A binder at this site on HypA, a hydrogenase maturation factor from Sulfolobaceae, faces a mixed surface. A helix and the neighbouring strands present a tryptophan and several aliphatic side chains, interspersed with backbone groups and charged residues that are costly to bury without a partner. The binder here is a nanobody (VHH). All structures and binding outcomes described are computed, not measured.

Target sequence: MHEWSVADAVIRTVINWVDDKKIKVKKVVLGVPSFSFLDVEILKEAFNIMKRDSVLDEAELEVKFKDLRFKCKNCGKEFSLNDVKDQIDSVRSEFGEEYPMHFMPALAPSFIKCPYCGSHDIALESQDMTIDEIQVEENGTVKTVSQG

Starting nanobody: EVQLVESGGGLVQPGGSLRLSCAASGFTFSIFAMYWVRQAPGKGLEWVSEINYDGSTTKYPQSVRGRFTISRDNAKNTLYLQMNSLRPEDTAVYYCAKEIITVGGYTKRPGMDVRGQGTLVTVSS

The two are predicted to dock like this:
């Protein structure tokens, strides 16, 4: 159910975006927040069924998970896991490899502090689901489109 | 990887002109809307111009309308901003930005992806 609603949203988003550009889509790369817990296999199956008879009929869906984004509630600055890599590595070293594996994506704010002001008041940012790349066919030539 | 590299800024007297460029790579430039935004010292980002994918539609806030012209060359993957009749209040770091496509956000305003170092424009006597 959830994956099918996501597949429908992806298809409608791409169709609306490309409708006035008169292009044929060959590949869509979907950026998904890591905390979404989507089943990628179910999502791809739903996409393959729902894309029929559209400009996406020949398109394949690829899914990439987005890096986590954090915001310090004390100073307001945003940062990524990469910006606090040393802190994450320290937690892994202190508590062993198994401790963070079960909880890391959703619980990361509990183990870090702001790299700018040192505050422990860290929120996991809400992230949008985005179309990161689109591969299109233009006059019989396939081009790769990336949105980063 | 999406890359946007701004250039063409500098020091210019009031009433002068500058042309900014934005070199784009890592995406199919010709199918995305593009933007110019600026950030004056101590201020937030301000939208300056928008151009649709083929250049047929351009938009400007009142503060720059008639003085600034956005354009694009899809064959060269380059966005431009022609700035005429420059004023001291136009002093800012100028950034180009790419359209962001958000799933499920179709009815909301499109986001803007600001990535480059920007190019400094200083308008002073």
């Amino acid at each position: 159910m959830h994956e099918w609603s996501v597949a429908d949203a992806v298809i409608r988003t791409v169709i609306n975006w490309v409708d006035d550009k008169k292009i044929k889509v060959k590949k869509v790369v979907l950026g998904v927040p890591s905390f979404s817990f989507l089943d990628v296999e179910i999502l791809k199956e739903a996409f393959n069924i729902m894309k029929r008879d559209s400009v996406l009929d020949e398109a394949e869906l690829e899914v990439k998970f987005k890096d986590l984004r954090f915001k310090c509630k004390n100073c307001g600055k945003e940062f990524s896991l990469n910006d606090v890599k040393d802190q994450i590595d320290s937690v892994r070293s202190e508590f062993g490899e198994e401790y963070p594996m079960h909880f890391m994506p959703a619980l990361a704010p509990s183990f870090i502090k702001c790299p700018y002001c040192g505050s422990h008041d860290i929120a996991l940012e809400s992230q949008d689901m985005t179309i990161d790349e689109i591969q299109v066919e233009e006059n019989g030539t396939v081009k790769t489109v990336s949105q980063g | 990887e999406v890359q946007l590299v701004e250039s063409g800024g500098g020091l210019v007297q009031p009433g002068g002109s500058l042309r900014l460029s934005c070199a784009a790579s890592g995406f199919t430039f010709s199918i995305f809307a593009m933007y110019w935004v600026r950030q004056a010292p101590g201020k937030g980002l301000e939208w300056v111009s928008e151009i649709n994918y083929d250049g047929s539609t351009t938009k400007y806030p009142q503060s720059v309308r008639g003085r600034f012209t956005i354009s694009r060359d899809n064959a060269k993957n380059t966005l431009y901003l022609q700035m005429n009749s420059l004023r001291p209040e136009d002093t800012a770091v100028y950034y180009c930005a790419k359209e962001i496509i958000t799933v499920g956000g179709y009815t909301k305003r499109p986001g803007m992806d600001v990535r480059g170092q920007g190019t400094l424009v200083t308008v002073s006597s």

Residues are numbered sequentially along each chain, not by an antibody scheme. In the starting design, CDR3 runs along a target strand, with backbone hydrogen bonds from binder I101 to target I131 and from binder V103 to target M129. Binder I31, F32 and I101 gather around W17 on the target helix, and binder E99 hydrogen-bonds to it. Each candidate is made from, and compared with, the best design so far, called the parent.

F27->Y reduces predicted binding. Binder F27, in CDR1, has no steady contact with the target, and the tyrosine version cannot be placed with confidence. The only addition is a hydroxyl, and the contacts do not explain its cost. The starting design stays the parent.

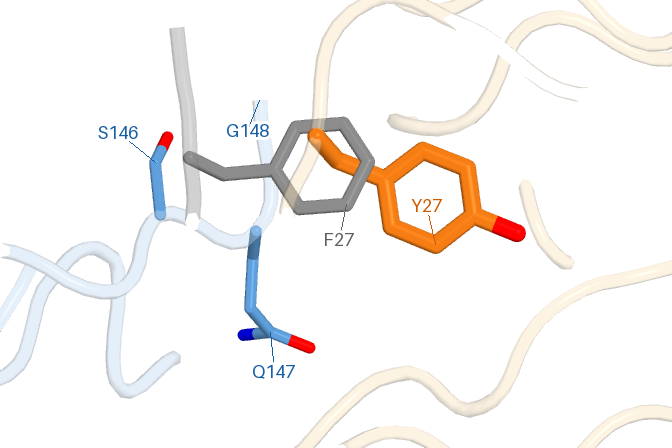
F27->Y near target S146, Q147 and G148, with the old side chain in gray, the new one in orange and target residues in blue. The close-ups each come from a single predicted structure, whose polar contacts are dashed; the text counts only contacts that most of the models share.

With F32->M + V103->M, predicted affinity is lower. In the parent, F32 rests against target W17, while V103 sits among target A9, V10, M129, T130 and I131. Methionine keeps both positions nonpolar but replaces a flat ring and a compact branch with flexible chains. Either swap could loosen the fit, though no reliable pose shows how.

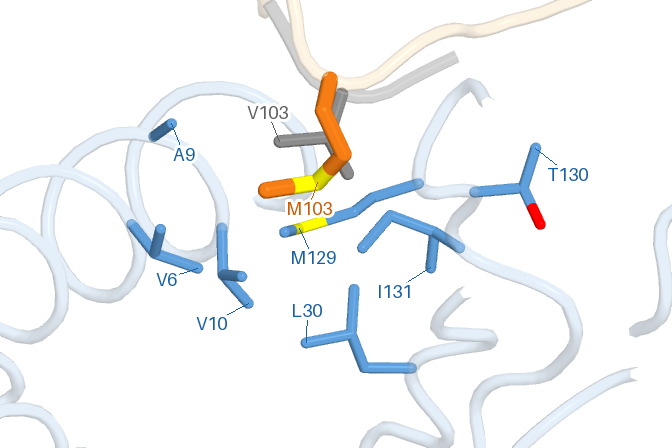
V103->M among target V6, A9, V10, L30 and M129 to I131.

V103->I + Y106->R gives weaker predicted binding. The first change adds a carbon where CDR3 meets the target's helix and strand, and the second puts a positive charge in place of a ring lying against target N16. The new contacts are uncertain, and this pair alone cannot show which change is responsible.

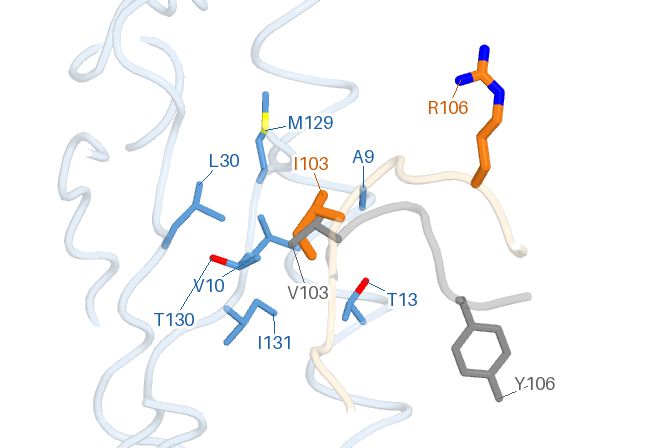
V103->I + Y106->R, with target A9, V10, T13, L30 and M129 to I131.

The candidate carrying G104->S + P110->I is less likely to bind, by the model. Binder G104 only grazes target T13, and P110 has no lasting target contact. Glycine and proline both strongly influence backbone shape, so an altered CDR3 conformation is a possible cause.

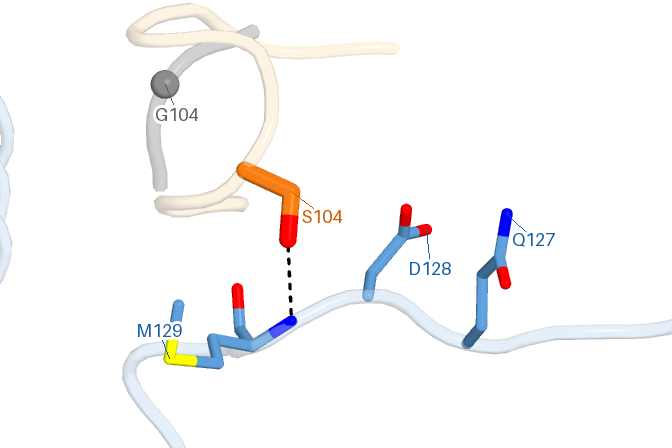
G104->S beside target Q127, D128 and M129.

Predicted binding is reduced by T102->I + V103->I. Binder T102 lies against target D128, just ahead of the valine that pairs with the target backbone. Isoleucine at 102 would set a purely nonpolar group beside a carboxylate, which may be unfavorable, but the candidate has no dependable pose to confirm this.

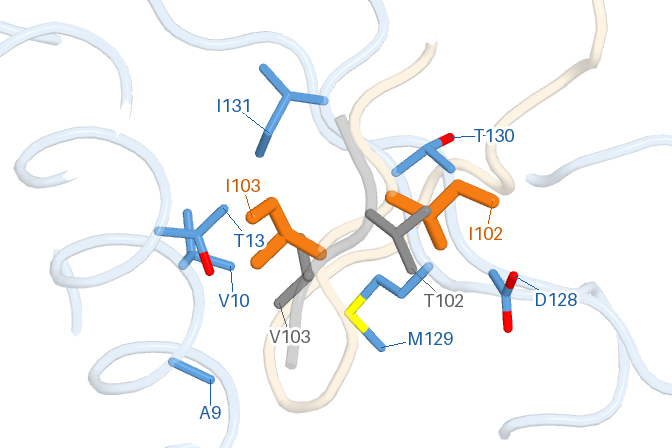
T102->I + V103->I laid onto the parent's pose, with target A9, V10, T13 and D128 to I131.

I101->Y on its own lowers predicted affinity. The parent's isoleucine touches target W17 and I131, bridging helix and strand, while its backbone bonds to I131. Tyrosine is longer, flat and polar at the tip, and it probably fits that space poorly.

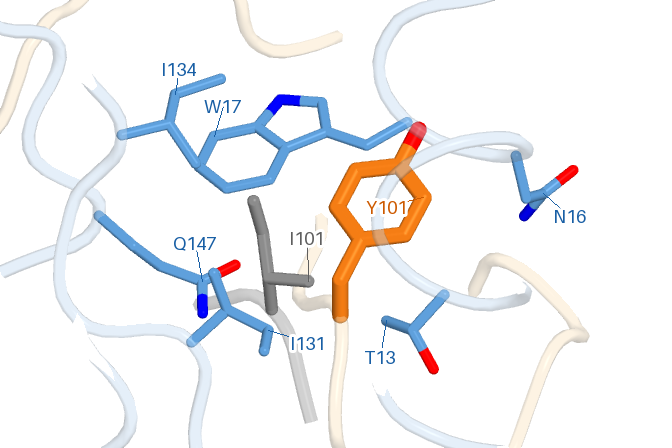
I101->Y among target T13, N16, W17, I131, I134 and Q147.

For G26->T + F27->H, predicted binding is weaker. Neither CDR1 residue consistently reaches the target in the parent, and the candidate's placement is unresolved, so the contacts offer no explanation. Threonine restricts the backbone more than glycine and histidine is more polar than phenylalanine, either of which might disturb the loop itself.

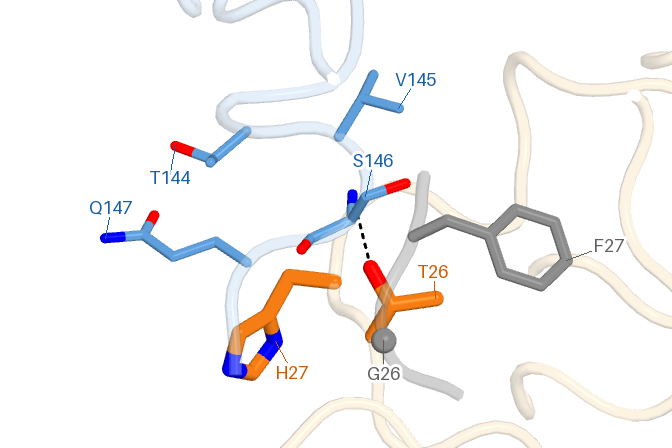
G26->T + F27->H near target T144 to Q147.

F32->Y + T102->I makes the nanobody less likely to bind, by the model. The pair adds a hydroxyl to the ring that meets target W17 and removes one from the residue next to target D128. Both shifts in polarity could be mismatches, and their effects are not separated here.

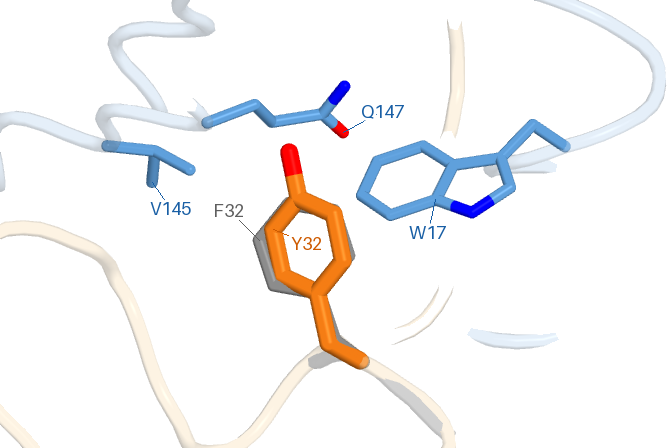
F32->Y laid onto the parent's pose, with target W17, V145 and Q147.

Predicted affinity is lower with F32->Y + I101->L. Both binder positions touch target W17 in the parent. Leucine has the same volume as isoleucine but branches one carbon further out, so the pair may reshape the surface that holds the tryptophan. No trustworthy arrangement emerges for the candidate.

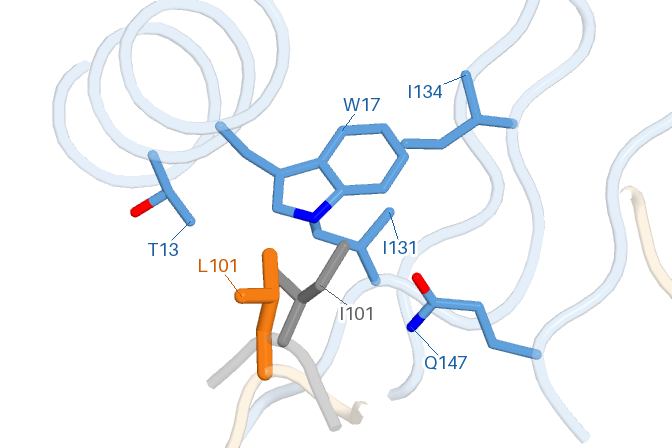
I101->L laid onto the parent's pose, with target T13, W17, I131, I134 and Q147.

The single change I101->V weakens predicted binding. Valine keeps the branch close to the backbone but has one carbon fewer to offer target W17 and I131. Since the larger tyrosine also falls short, the position appears to need a particular size and shape.

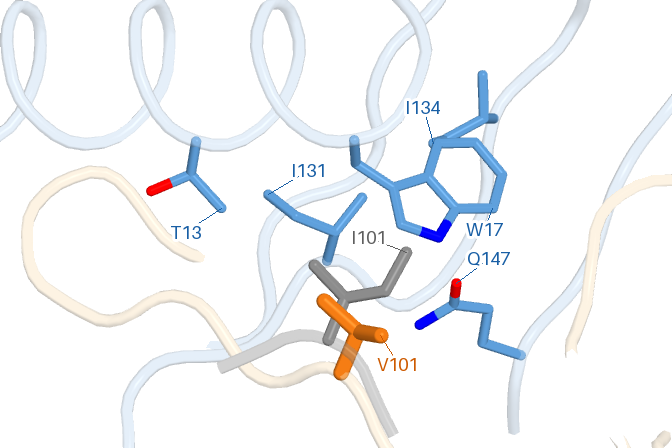
I101->V overlaid on the parent's pose, among target T13, W17, I131, I134 and Q147.

F32->Y + Y106->S leaves predicted binding reduced. Serine takes away the ring that covers target N16, while tyrosine alters a partner of target W17. Tyrosine at binder 32 has now done worse in three different pairings, which casts suspicion on it without testing it alone.

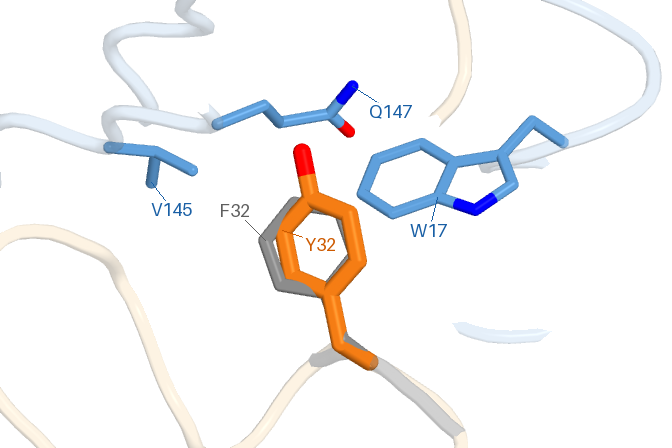
F32->Y overlaid on the parent's pose, beside target W17, V145 and Q147.

With I100->T + I101->Y, binding is less likely, by the model. Binder I100 leans on target T130, and threonine offers less nonpolar surface there. Tyrosine at 101, the position facing target W17 and I131, is already unfavorable alone, so the result says little about position 100.

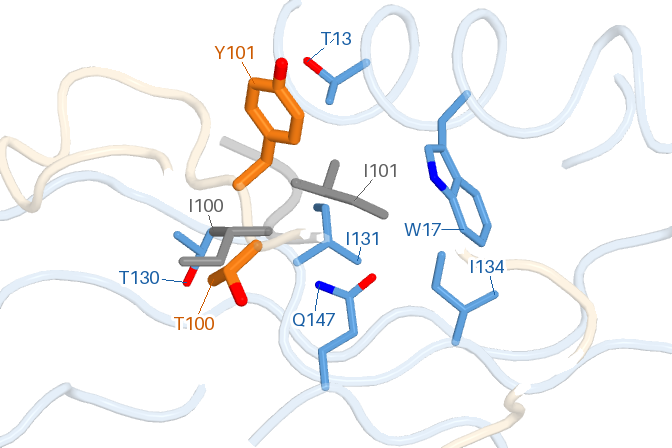
I100->T + I101->Y laid onto the parent's pose, with target W17, T130, I131 and their neighbours.

Y53->E + K98->Q lowers predicted affinity. In CDR2, Y53 hydrogen-bonds to the backbone of target D20 and lies against target K21, whereas K98 in CDR3 has no stable target contact. Glutamate might pair with the target lysine, but it gives up the ring and a hydrogen-bond donor and could be repelled by the aspartate. A contribution from the glutamine cannot be excluded.

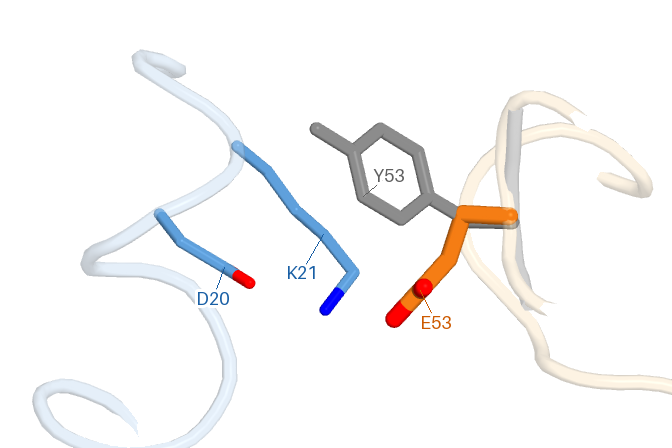
Y53->E laid onto the parent's pose, next to target D20 and K21.

Predicted binding is weaker after G26->S + K98->Q. Neither binder residue holds a steady contact in the parent, and the candidate is not confidently positioned. Any effect through the shape of CDR1 or the base of CDR3 is conjecture.

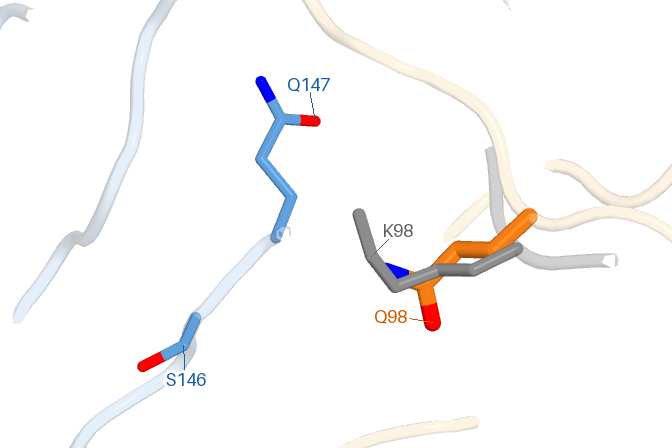
K98->Q near target S146 and Q147.

T102->S + V103->E reduces predicted binding. Serine trims a methyl group from the residue beside target D128. Glutamate brings a charge to a position surrounded by target A9, V10, M129 and I131, where shedding water would be expensive. That is the likelier cause on chemical grounds, though the two changes are not separated. The parent is still the starting design.

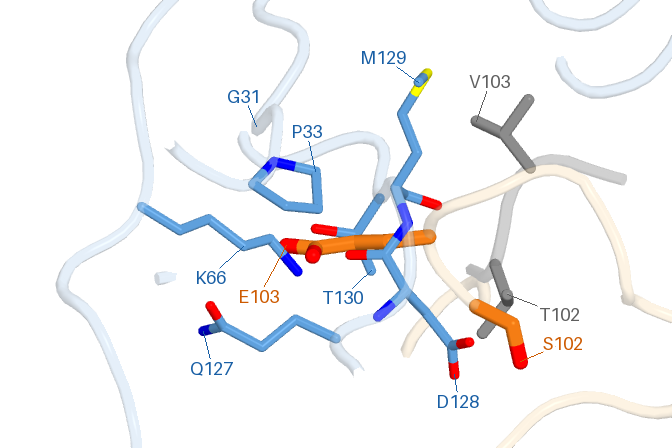
T102->S + V103->E laid onto the parent's pose, with target G31, P33, K66 and Q127 to T130.

F27->D + V103->I greatly improves predicted binding, and this candidate becomes the parent. Unlike the phenylalanine, D27 rests against target K143 and forms a backbone hydrogen bond with it. I103 keeps target A9, M129, T130 and I131 as neighbours, without valine's contact with V10 or its backbone bond to M129.

The whole pose shifts. Binder Y53 gains packing and a hydrogen bond with target D20, I101 trades its backbone bond with target I131 for one with target Q147, and T102 leaves target D128. An acid near a lysine and a larger branch in a nonpolar patch are both plausible gains, but this comparison cannot divide the credit.

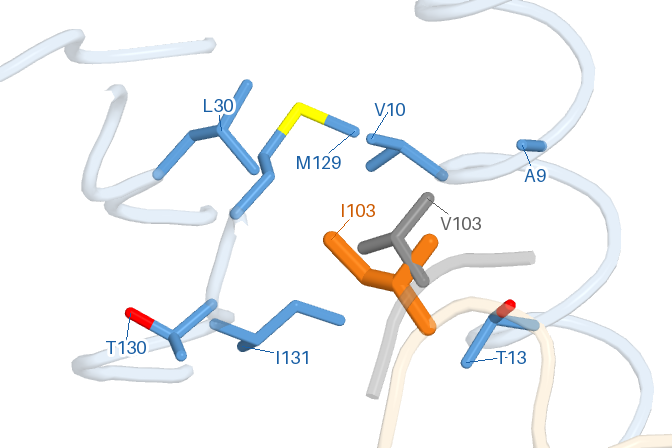
V103->I among target A9, V10, T13, L30 and M129 to I131.

D27->F, which restores the phenylalanine, makes predicted binding stronger and is kept. Position 27 gives up its hold on target K143 and only brushes target V145. Binder T28 now meets target K143, I100 meets target Q147 and Y106 meets target V6, while I103 loses target M129 and T130. The aspartate's contacts are therefore dispensable. Phenylalanine may help indirectly by shaping CDR1, which would also fit the results with tyrosine and histidine.

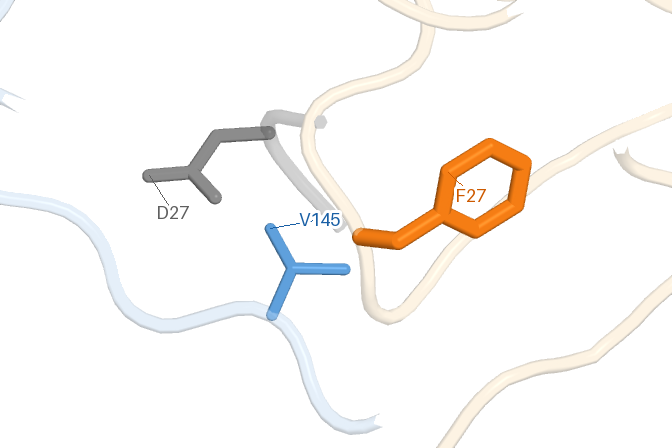
D27->F near target V145, with the previous parent laid onto the new pose.

This candidate is the best design overall: EVQLVESGGGLVQPGGSLRLSCAASGFTFSIFAMYWVRQAPGKGLEWVSEINYDGSTTKYPQSVRGRFTISRDNAKNTLYLQMNSLRPEDTAVYYCAKEIITIGGYTKRPGMDVRGQGTLVTVSS

It differs from the start only by V103->I, yet its predicted affinity is much higher, with an interface modelled at moderate confidence. That isolates the isoleucine as the source of the gain. It also implicates Y106->R and T102->I, since adding either to this sequence gives a candidate with weaker predicted binding than the start.

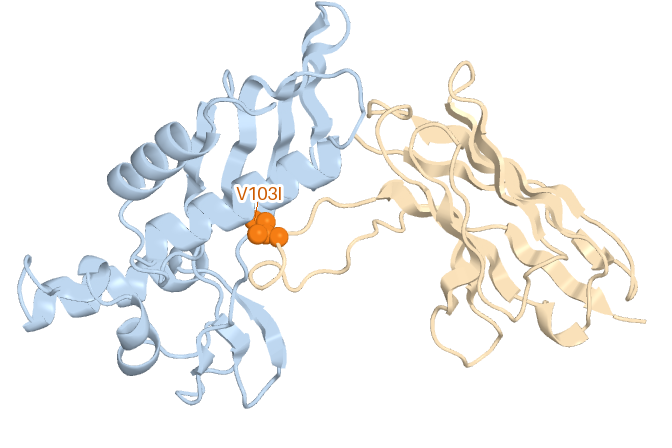
The final complex, with the target in pale blue, the binder in pale orange and the side chain changed by V103->I as orange spheres.

The predictions favor a closely fitted nonpolar core supplied by CDR3. They prefer isoleucine at binder 103, against target A9 and I131, and isoleucine at 101, against target W17, I134 and Q147. Binder I31 and F32 complete the cover of target W17, with E99 providing a hydrogen bond, although 31 and 99 are never varied.

Around that core, the favored design uses aromatic residues and hydrogen bonds. Binder Y53 engages target D20 and K21, while Y106 covers target V6, A9 and M129 and pairs with the M129 backbone. Binder T107, K108 and R109 add hydrogen bonds involving the backbone at target M129, D128 and Q147. Phenylalanine is preferred at binder 27 despite making little contact.

The clearest changes to avoid in the binder are tyrosine or valine at 101, tyrosine or aspartate at 27, isoleucine at 102 and arginine at 106. Methionine or glutamate at 103 and replacements for F32 or Y53 also look unfavorable, but that evidence comes only from paired changes.